Researcher: The target is a glyoxalase from an Actinomycetes bacterium, possibly just one domain of it, and the binder is a 94-residue minibinder.

Target: MRLHHVNIAVHPDLLEAEMGFLAGCLGLSRLDPGPELAERARWYEFPDGSQVHLSRTTDPISTRPGHIALDVGDALDEIDQRLVAAGLSPQRQQGREPAVSLVSDPAGHLWELRAPD

Starting binder: QTTRERITRIFQNQKEFTQEFIIRARSSSSSSSSSSSKRPIIEAMIDFLYFQIQLFAKLAKKDKDRSREYQTYIQQAKETIEELEELEERLRNQ

Computed backbone of the complex, before any changes:
Amino acid sequence: MRLHHVNIAVHPDLLEAEMGFLAGCLGLSRLDPGPELAERARWYEFPDGSQVHLSRTTDPISTRPGHIALDVGDALDEIDQRLVAAGLSPQRQQGREPAVSLVSDPAGHLWELRAPD
Amino acid sequence: QTTRERITRIFQNQKEFTQEFIIRARSSSSSSSSSSSKRPIIEAMIDFLYFQIQLFAKLAKKDKDRSREYQTYIQQAKETIEELEELEERLRNQ
Repeated sequence: MRLHHVNIAVHPDLLEAEMGFLAGCLGLSRLDPGPELAERARWYEFPDGSQVHLSRTTDPISTRPGHIALDVGDALDEIDQRLVAAGLSPQRQQGREPAVSLVSDPAGHLWELRAPD
Repeated sequence: QTTRERITRIFQNQKEFTQEFIIRARSSSSSSSSSSSKRPIIEAMIDFLYFQIQLFAKLAKKDKDRSREYQTYIQQAKETIEELEELEERLRNQ
């Protein structure tokens, strides 16, 4: 059993900002969904083949749900720097082993970015 | 917080980071080692500005009452890209 993808809802006016977070900060590759889906599908791939799919909503994003956690290998400091450059606010957690940063993405979803166990 | 407030906050934070980065990079006295470490972040900053241009172009079409404001943001982003490209070229030539 393996994670195939997560779906992340984003307000249409924040779509490009969320795409910048996935591609520019996290370094995910954009997938070509084929010609039938090309206008609407925004799919991104992690190195292990699991995916993020963006859907659109005008509903408020809840602040109470859980979060996505990523093992970012040795790239945590580089990713934190890219997040700050993108206008986001990663919060490096004091005293945590392994190293962990928490960040809200442009859409308002919480992410945990961590070094390997 | 509204979607527009979130967009404004992200844009302002990115603008502040970029302005401070350019000021620091222009005043640096230890340039050779700093040059190689700065180029990847400069290219990321340029990519984020292109994403913002796409965002504001879409918003300018949707919201005619704010279209002039969004076009101002697009022009500011284009000028900042030019500054970053000039900085990147100068660092390459060190």

What is the site like?

Modeller: It spans two target helices, one carrying E16 and G20 and the other R82 to A86, plus loops around D13, G87 and P106. Binder helices 1 and 2 lie against it. All structures and outcomes here are model predictions, not experimental findings.

Researcher: The starting binder is our reference, the best design so far. In its helix 1, Q14 rests on target A86, and F17 on V84 and A85. What do Q14→N and F17→S do?

Modeller: They are predicted to destabilize the complex greatly, leaving no reliable pose. Both side chains shrink, so lost cover over the target helix may be responsible.

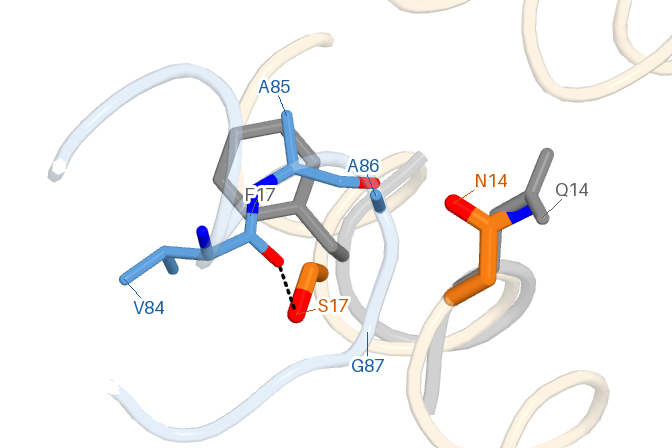
Q14→N and F17→S near target V84 to G87, with old side chains gray, new ones orange and target residues blue. Throughout, dashed lines are the polar contacts of just the one model drawn; a bond that most other predictions lack is treated as absent in the text.

Researcher: In helix 2, Q54 grazes target E16 and L55 lies against D13. How about Q54→M with L55→K?

Modeller: Computed binding goes down sharply, and the placement is uncertain. Lysine might seem suited to these acidic neighbours, but there is no dependable structure to explain the result.

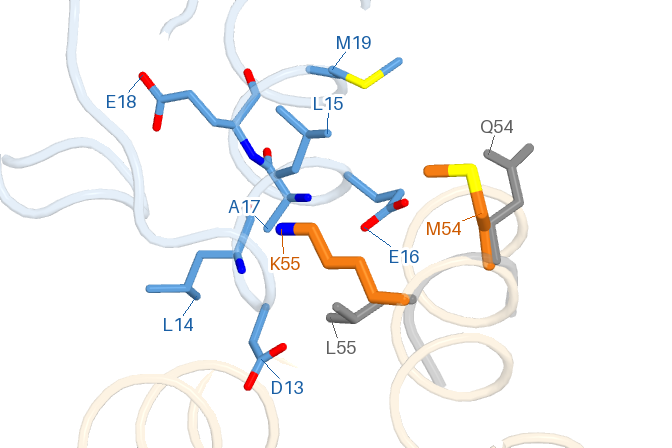
Q54→M and L55→K overlaid on the reference pose, near target D13 and E16.

Researcher: Back in helix 1, I7 touches target D13 and L14, and Q14 touches A86. What about I7→S and Q14→A?

Modeller: This variant is expected to be a stronger binder and becomes the reference. S7 hydrogen-bonds to the backbone of target D13, while A14 still meets A86. Binder R4 gains a salt bridge to D13, and R6 a hydrogen bond to the D105 backbone, although helix 2 loses some packing. Smaller side chains may let helix 1 settle against the loops, but neither mutation can be credited alone.

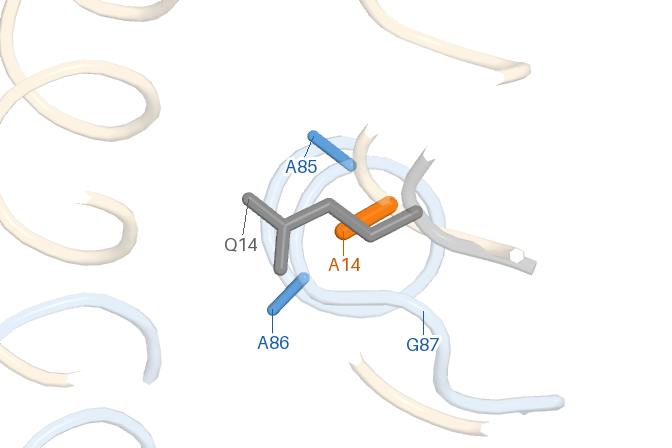
Q14→A beside target A85, A86 and G87.

Researcher: With S7 bonded to the target's D13 backbone and Q54 skimming E16, what follows from S7→V and Q54→H?

Modeller: A much weaker binder is expected. V7 touches target L14 but has no hydroxyl for the hydrogen bond, H54 finds no stable partner, and binder R4 loses its salt bridge. Weakened anchoring at D13 is a plausible cause.

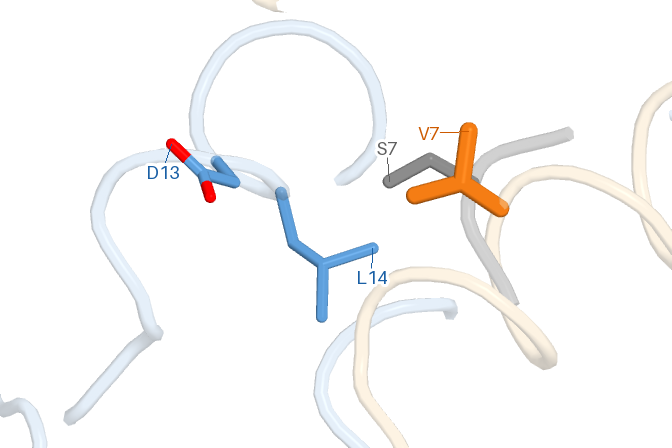
S7→V beside target D13 and L14.

Researcher: Binder T3 sits against target H11, D13 and L14, while P40 in helix 2 just reaches R82. And with T3→S and P40→L?

Modeller: Computed binding falls steeply, with no trustworthy pose. Serine lacks threonine's methyl group for packing, and replacing proline could alter helix 2, but both explanations are tentative.

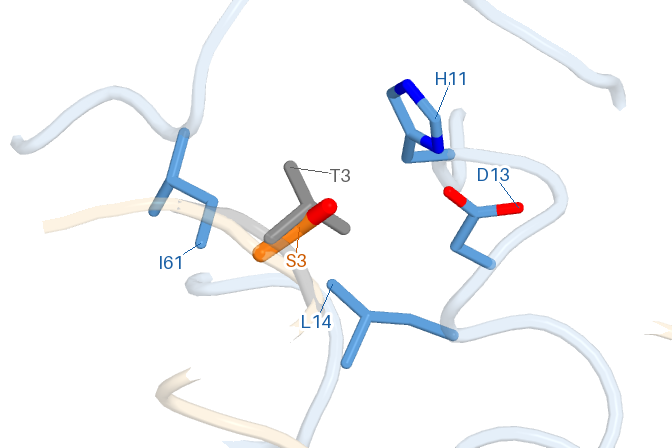
T3→S overlaid on the reference pose, near target H11, D13 and L14.

Researcher: Binder R6 leans on target L14 and hydrogen-bonds to the D105 and P106 backbone. I41 contacts Q81 and R82. What happens with R6→F and I41→Q?

Modeller: The pair is predicted to destabilize the complex severely, and no clear arrangement emerges. Phenylalanine cannot donate arginine's hydrogen bonds, and glutamine makes a greasy contact polar. Either could matter.

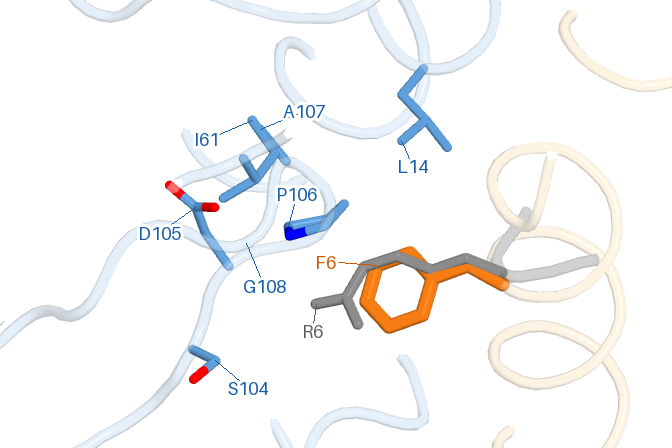
R6→F near target L14, D105 and P106.

Researcher: Binder K58 forms a salt bridge with target E16 and a hydrogen bond to the P12 backbone. Q54 brushes E16. Suppose we take Q54→K and K58→E?

Modeller: Computed binding goes far down, and the pose is unresolved. Glutamate at 58 would probably repel E16, and a lysine one turn away apparently does not compensate.

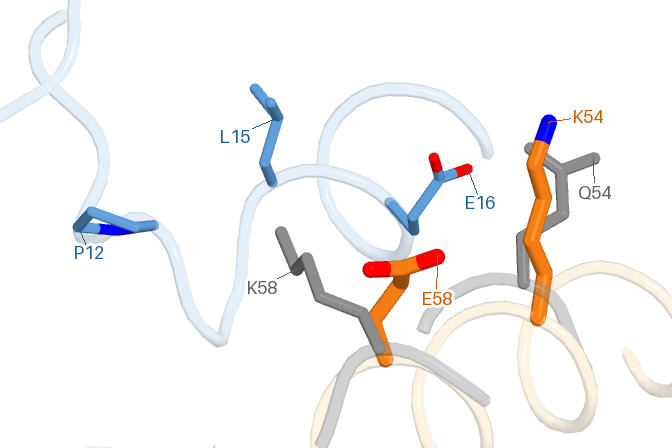
Q54→K and K58→E near target P12, L15 and E16.

Researcher: T3 contacts the target's H11, D13 and L14, and F17 covers its V84 and A85. What of T3→P with F17→N?

Modeller: They are predicted to stabilize the complex, so both join S7 and A14 in the new reference. P3 keeps contact with target H11 and L14, while N17 touches V84 and hydrogen-bonds to its backbone. Proline often suits the start of a helix, and asparagine may satisfy an exposed backbone group. Their separate contributions are unknown.

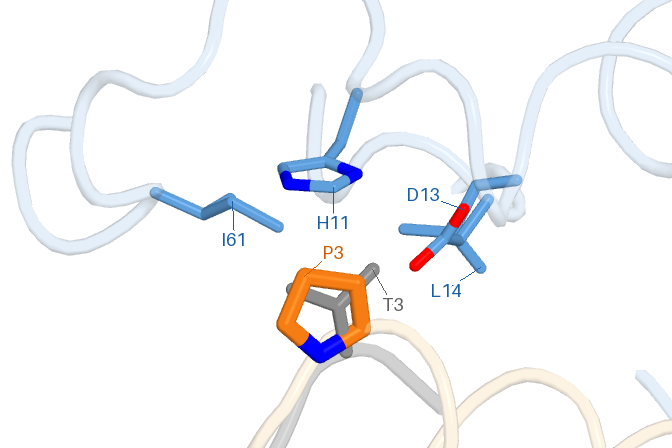
T3→P beside target H11, D13 and L14.

Researcher: Binder N13 lies on target G87, and F51 on M19, G20 and A23. How do N13→L and F51→Y fare?

Modeller: Computed binding is about the same, so the reference stays. L13 still meets G87, and Y51 keeps M19 and G20, though not A23. Largely preserved packing may explain the tolerance.

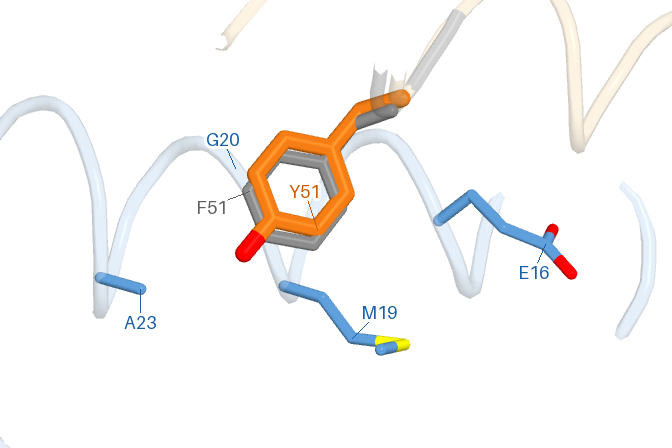
F51→Y near target M19, G20 and A23.

Researcher: P40 lightly contacts target E78 and R82, and F51 covers M19, G20 and A23. What about P40→S and F51→G?

Modeller: The complex is predicted to be about as stable, and neither is kept. S40 hydrogen-bonds to target R82, G51 hardly reaches E16, and binder K58 loses its backbone bond. Either the new bond offsets the losses or the ring contributes little.

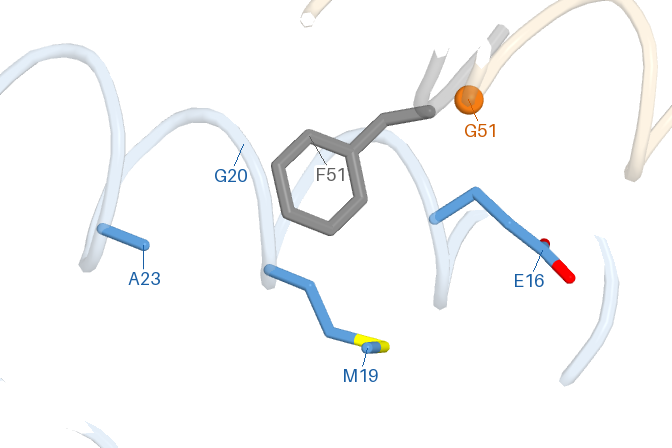
F51→G near target E16, M19, G20 and A23.

Researcher: R6 holds the target's D105 and P106 backbone, while I10 nestles against L88 and P106. What do R6→Y and I10→D give?

Modeller: The variant is expected to be a far weaker binder, without a credible pose. Arginine's bonds are presumably lost, and burying aspartate against leucine and proline would be costly.

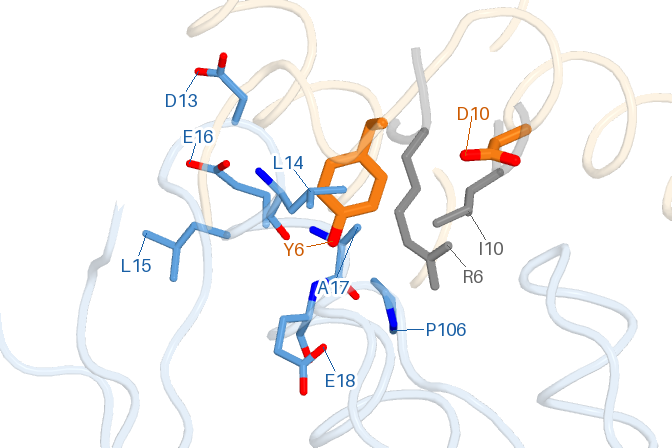
R6→Y and I10→D overlaid on the reference pose, near target L14 and P106.

Researcher: Binder F48 sits on target G20 and A86, next to F51 on M19, G20 and A23. And F48→Y with F51→E?

Modeller: Computed binding drops heavily, with the binder's position left in doubt. A hydroxyl and a charge may both be awkward on this nonpolar patch, and E51 might also repel target E16.

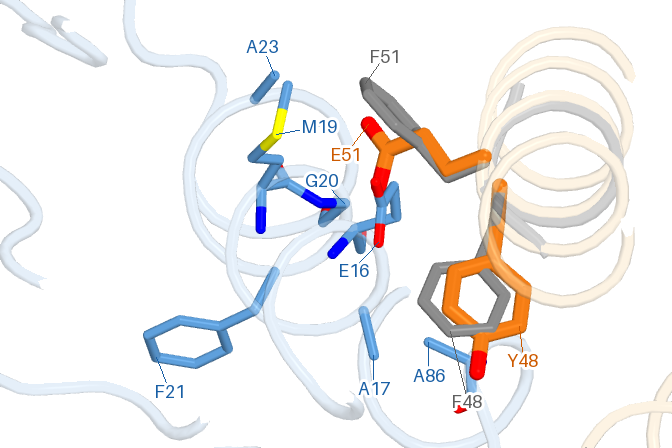
F48→Y and F51→E overlaid on the reference pose, near target M19, G20, A23 and A86.

Researcher: L55 contacts target D13 and E16, and K58 bonds to P12 and E16. What comes of L55→P and K58→L?

Modeller: A large destabilization is predicted. P55 still touches E16, but L58 has no lasting contact and binder S7 loses its hydrogen bond, though F48 gains packing. Proline probably distorts the middle of helix 2, while leucine cannot form the salt bridge.

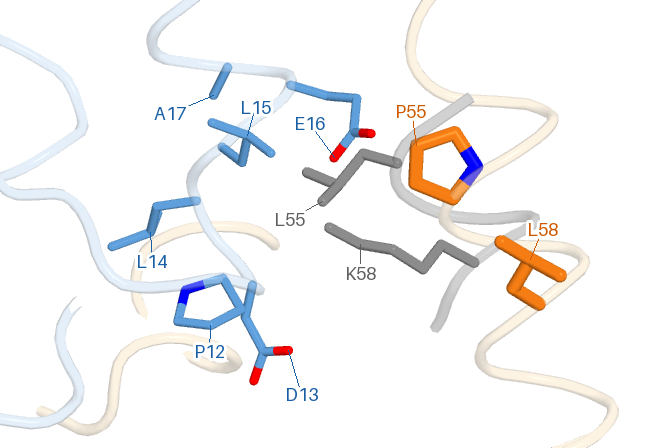
L55→P and K58→L near target P12, D13 and E16.

Researcher: Take F48, on target G20 and A86, and K58, bonded to P12 and E16. How does F48→Y do alongside K58→R?

Modeller: It is expected to be a weaker binder. The pose shifts, and Y48 adds contacts with target G24, C25 and A85. However, R58 ends up near target R30, and binder D47 near target E78. These like-charge pairs and the missing salt bridge may outweigh the extra packing.

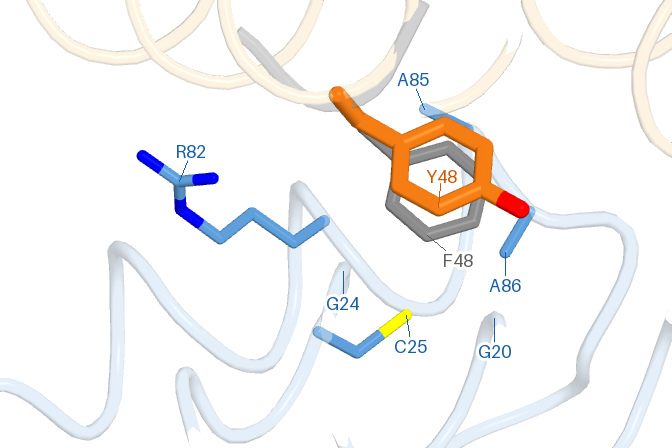
F48→Y near target G20, G24, C25, A85 and A86, with the old binder overlaid on the new pose.

Researcher: Binder A14 rests on target A86, and Q54 lies at the edge of E16. What about A14→V and Q54→Y?

Modeller: Computed binding goes down a long way, and no pose is convincing. Branched valine may fit poorly in the helix against A86. Yet every mutation of Q54 has accompanied a large predicted loss, which its faint contact does not explain.

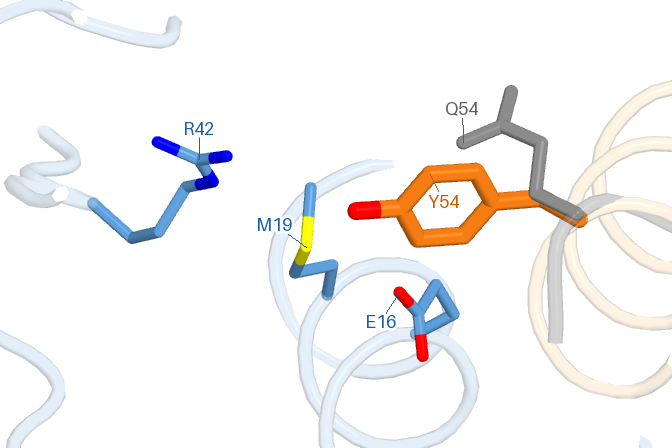
Q54→Y overlaid on the reference pose, near target E16, M19 and R42.

Researcher: F48 and F51 together cover target M19, G20, A23 and A86. What happens with F48→R and F51→D?

Modeller: They are predicted to destabilize the complex strongly. R48 touches A86 and hydrogen-bonds to the A85 backbone, but D51 makes no persistent contact. Two charges probably suit this nonpolar surface poorly.

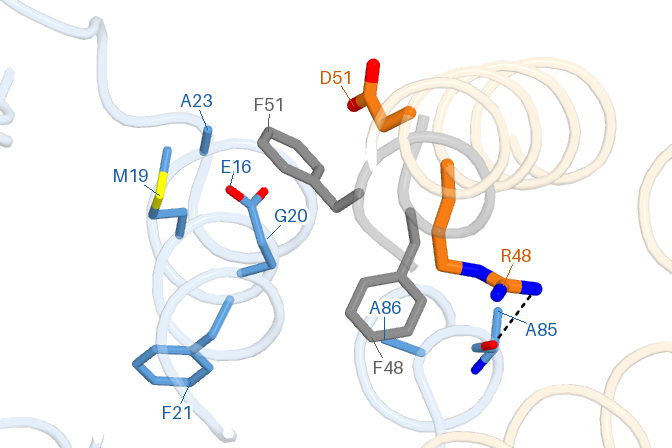
F48→R and F51→D near target M19, G20, A23, A85 and A86.

Researcher: I41 lies along target Q81 and R82, and F51 over M19, G20 and A23. And I41→Y with F51→H?

Modeller: Computed binding goes down. Y41 adds contact with target E78 and a hydrogen bond to Q81, while H51 trades A23 for E16. The contacts give no obvious reason for the decline.

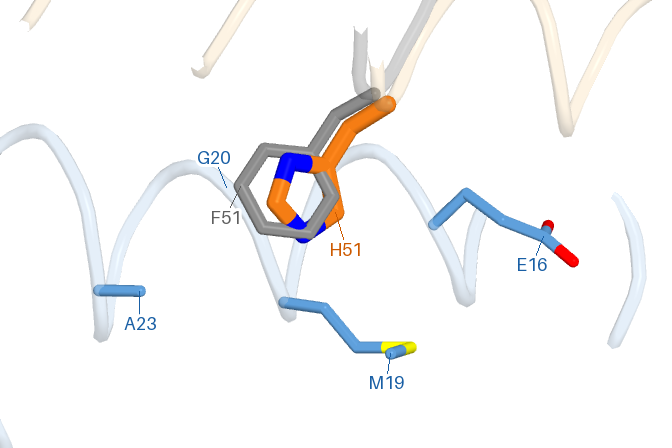
F51→H near target E16, M19, G20 and A23.

Researcher: F51 covers that same patch, and L55 meets target D13 and E16. What do F51→G and L55→A do?

Modeller: Predicted binding is essentially unchanged, and the reference stands. A55 keeps contact with E16, G51 only grazes it, and binder K58 loses its bond to P12. Bulk seems dispensable at both positions.

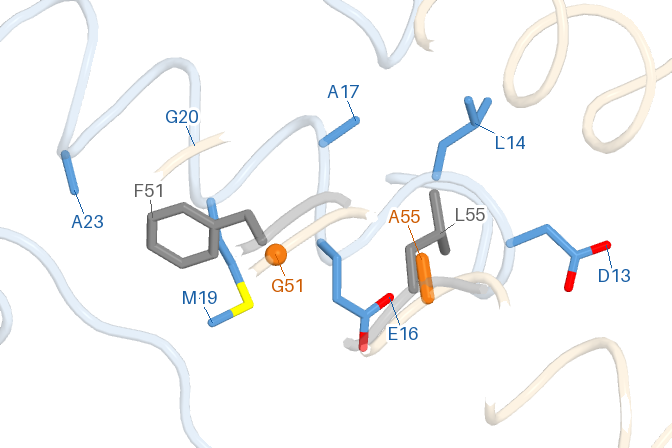
F51→G and L55→A near target D13, E16, M19 and G20.

Researcher: L55 touches target D13 and E16, and K58 bonds to E16 and P12. How about L55→A with K58→I?

Modeller: This is expected to be a weaker binder. Both new residues touch E16, but the salt bridge is gone, as is binder S7's hydrogen bond. Since A55 is tolerated alongside G51, losing the lysine is the likelier cause.

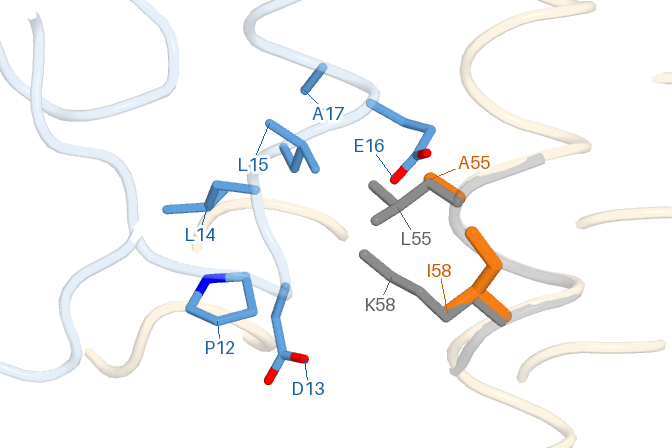
L55→A and K58→I near target P12, D13 and E16.

Researcher: Which design comes out best overall?

Modeller: The one carrying T3→P, I7→S, Q14→A and F17→N, all in helix 1. It is expected to be a much stronger binder than the start, with a confidently predicted interface.

Final binder: QTPRERSTRIFQNAKENTQEFIIRARSSSSSSSSSSSKRPIIEAMIDFLYFQIQLFAKLAKKDKDRSREYQTYIQQAKETIEELEELEERLRNQ

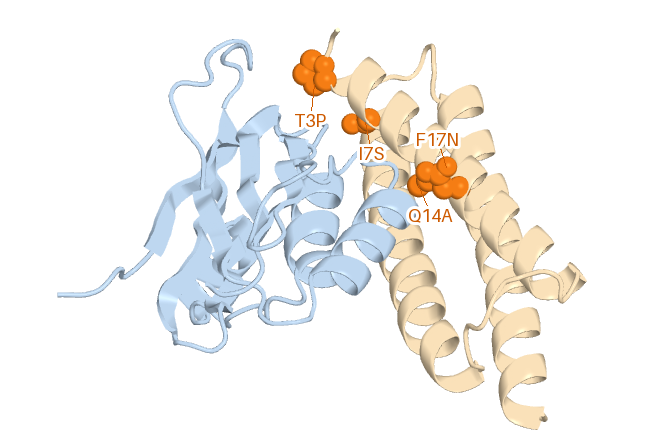
The final complex, with the target pale blue, the binder pale orange and side chains that differ from the start as orange spheres.

Researcher: So what does this target want from a binder?

Modeller: The predictions favor positive side chains by its acidic residues, with binder R4 and K62 at D13, and K58 at E16. They also favor hydrogen-bond donors facing its backbone: binder R6 at D105 and P106, S7 at D13, and N17 at V84. Nonpolar packing comes from binder P3 at H11 and L14, I10 at L88 and P106, a small A14 at A86, I41 at Q81 and R82, and F48 at G20 and A86. Positions 51 and 55 can be small.

The predictions discourage replacing binder R6 or K58, putting charges at 10, 48 or 51, and placing proline mid-helix, and they suggest leaving Q54 alone. Because the mutations all come in pairs, each single-position preference remains an inference.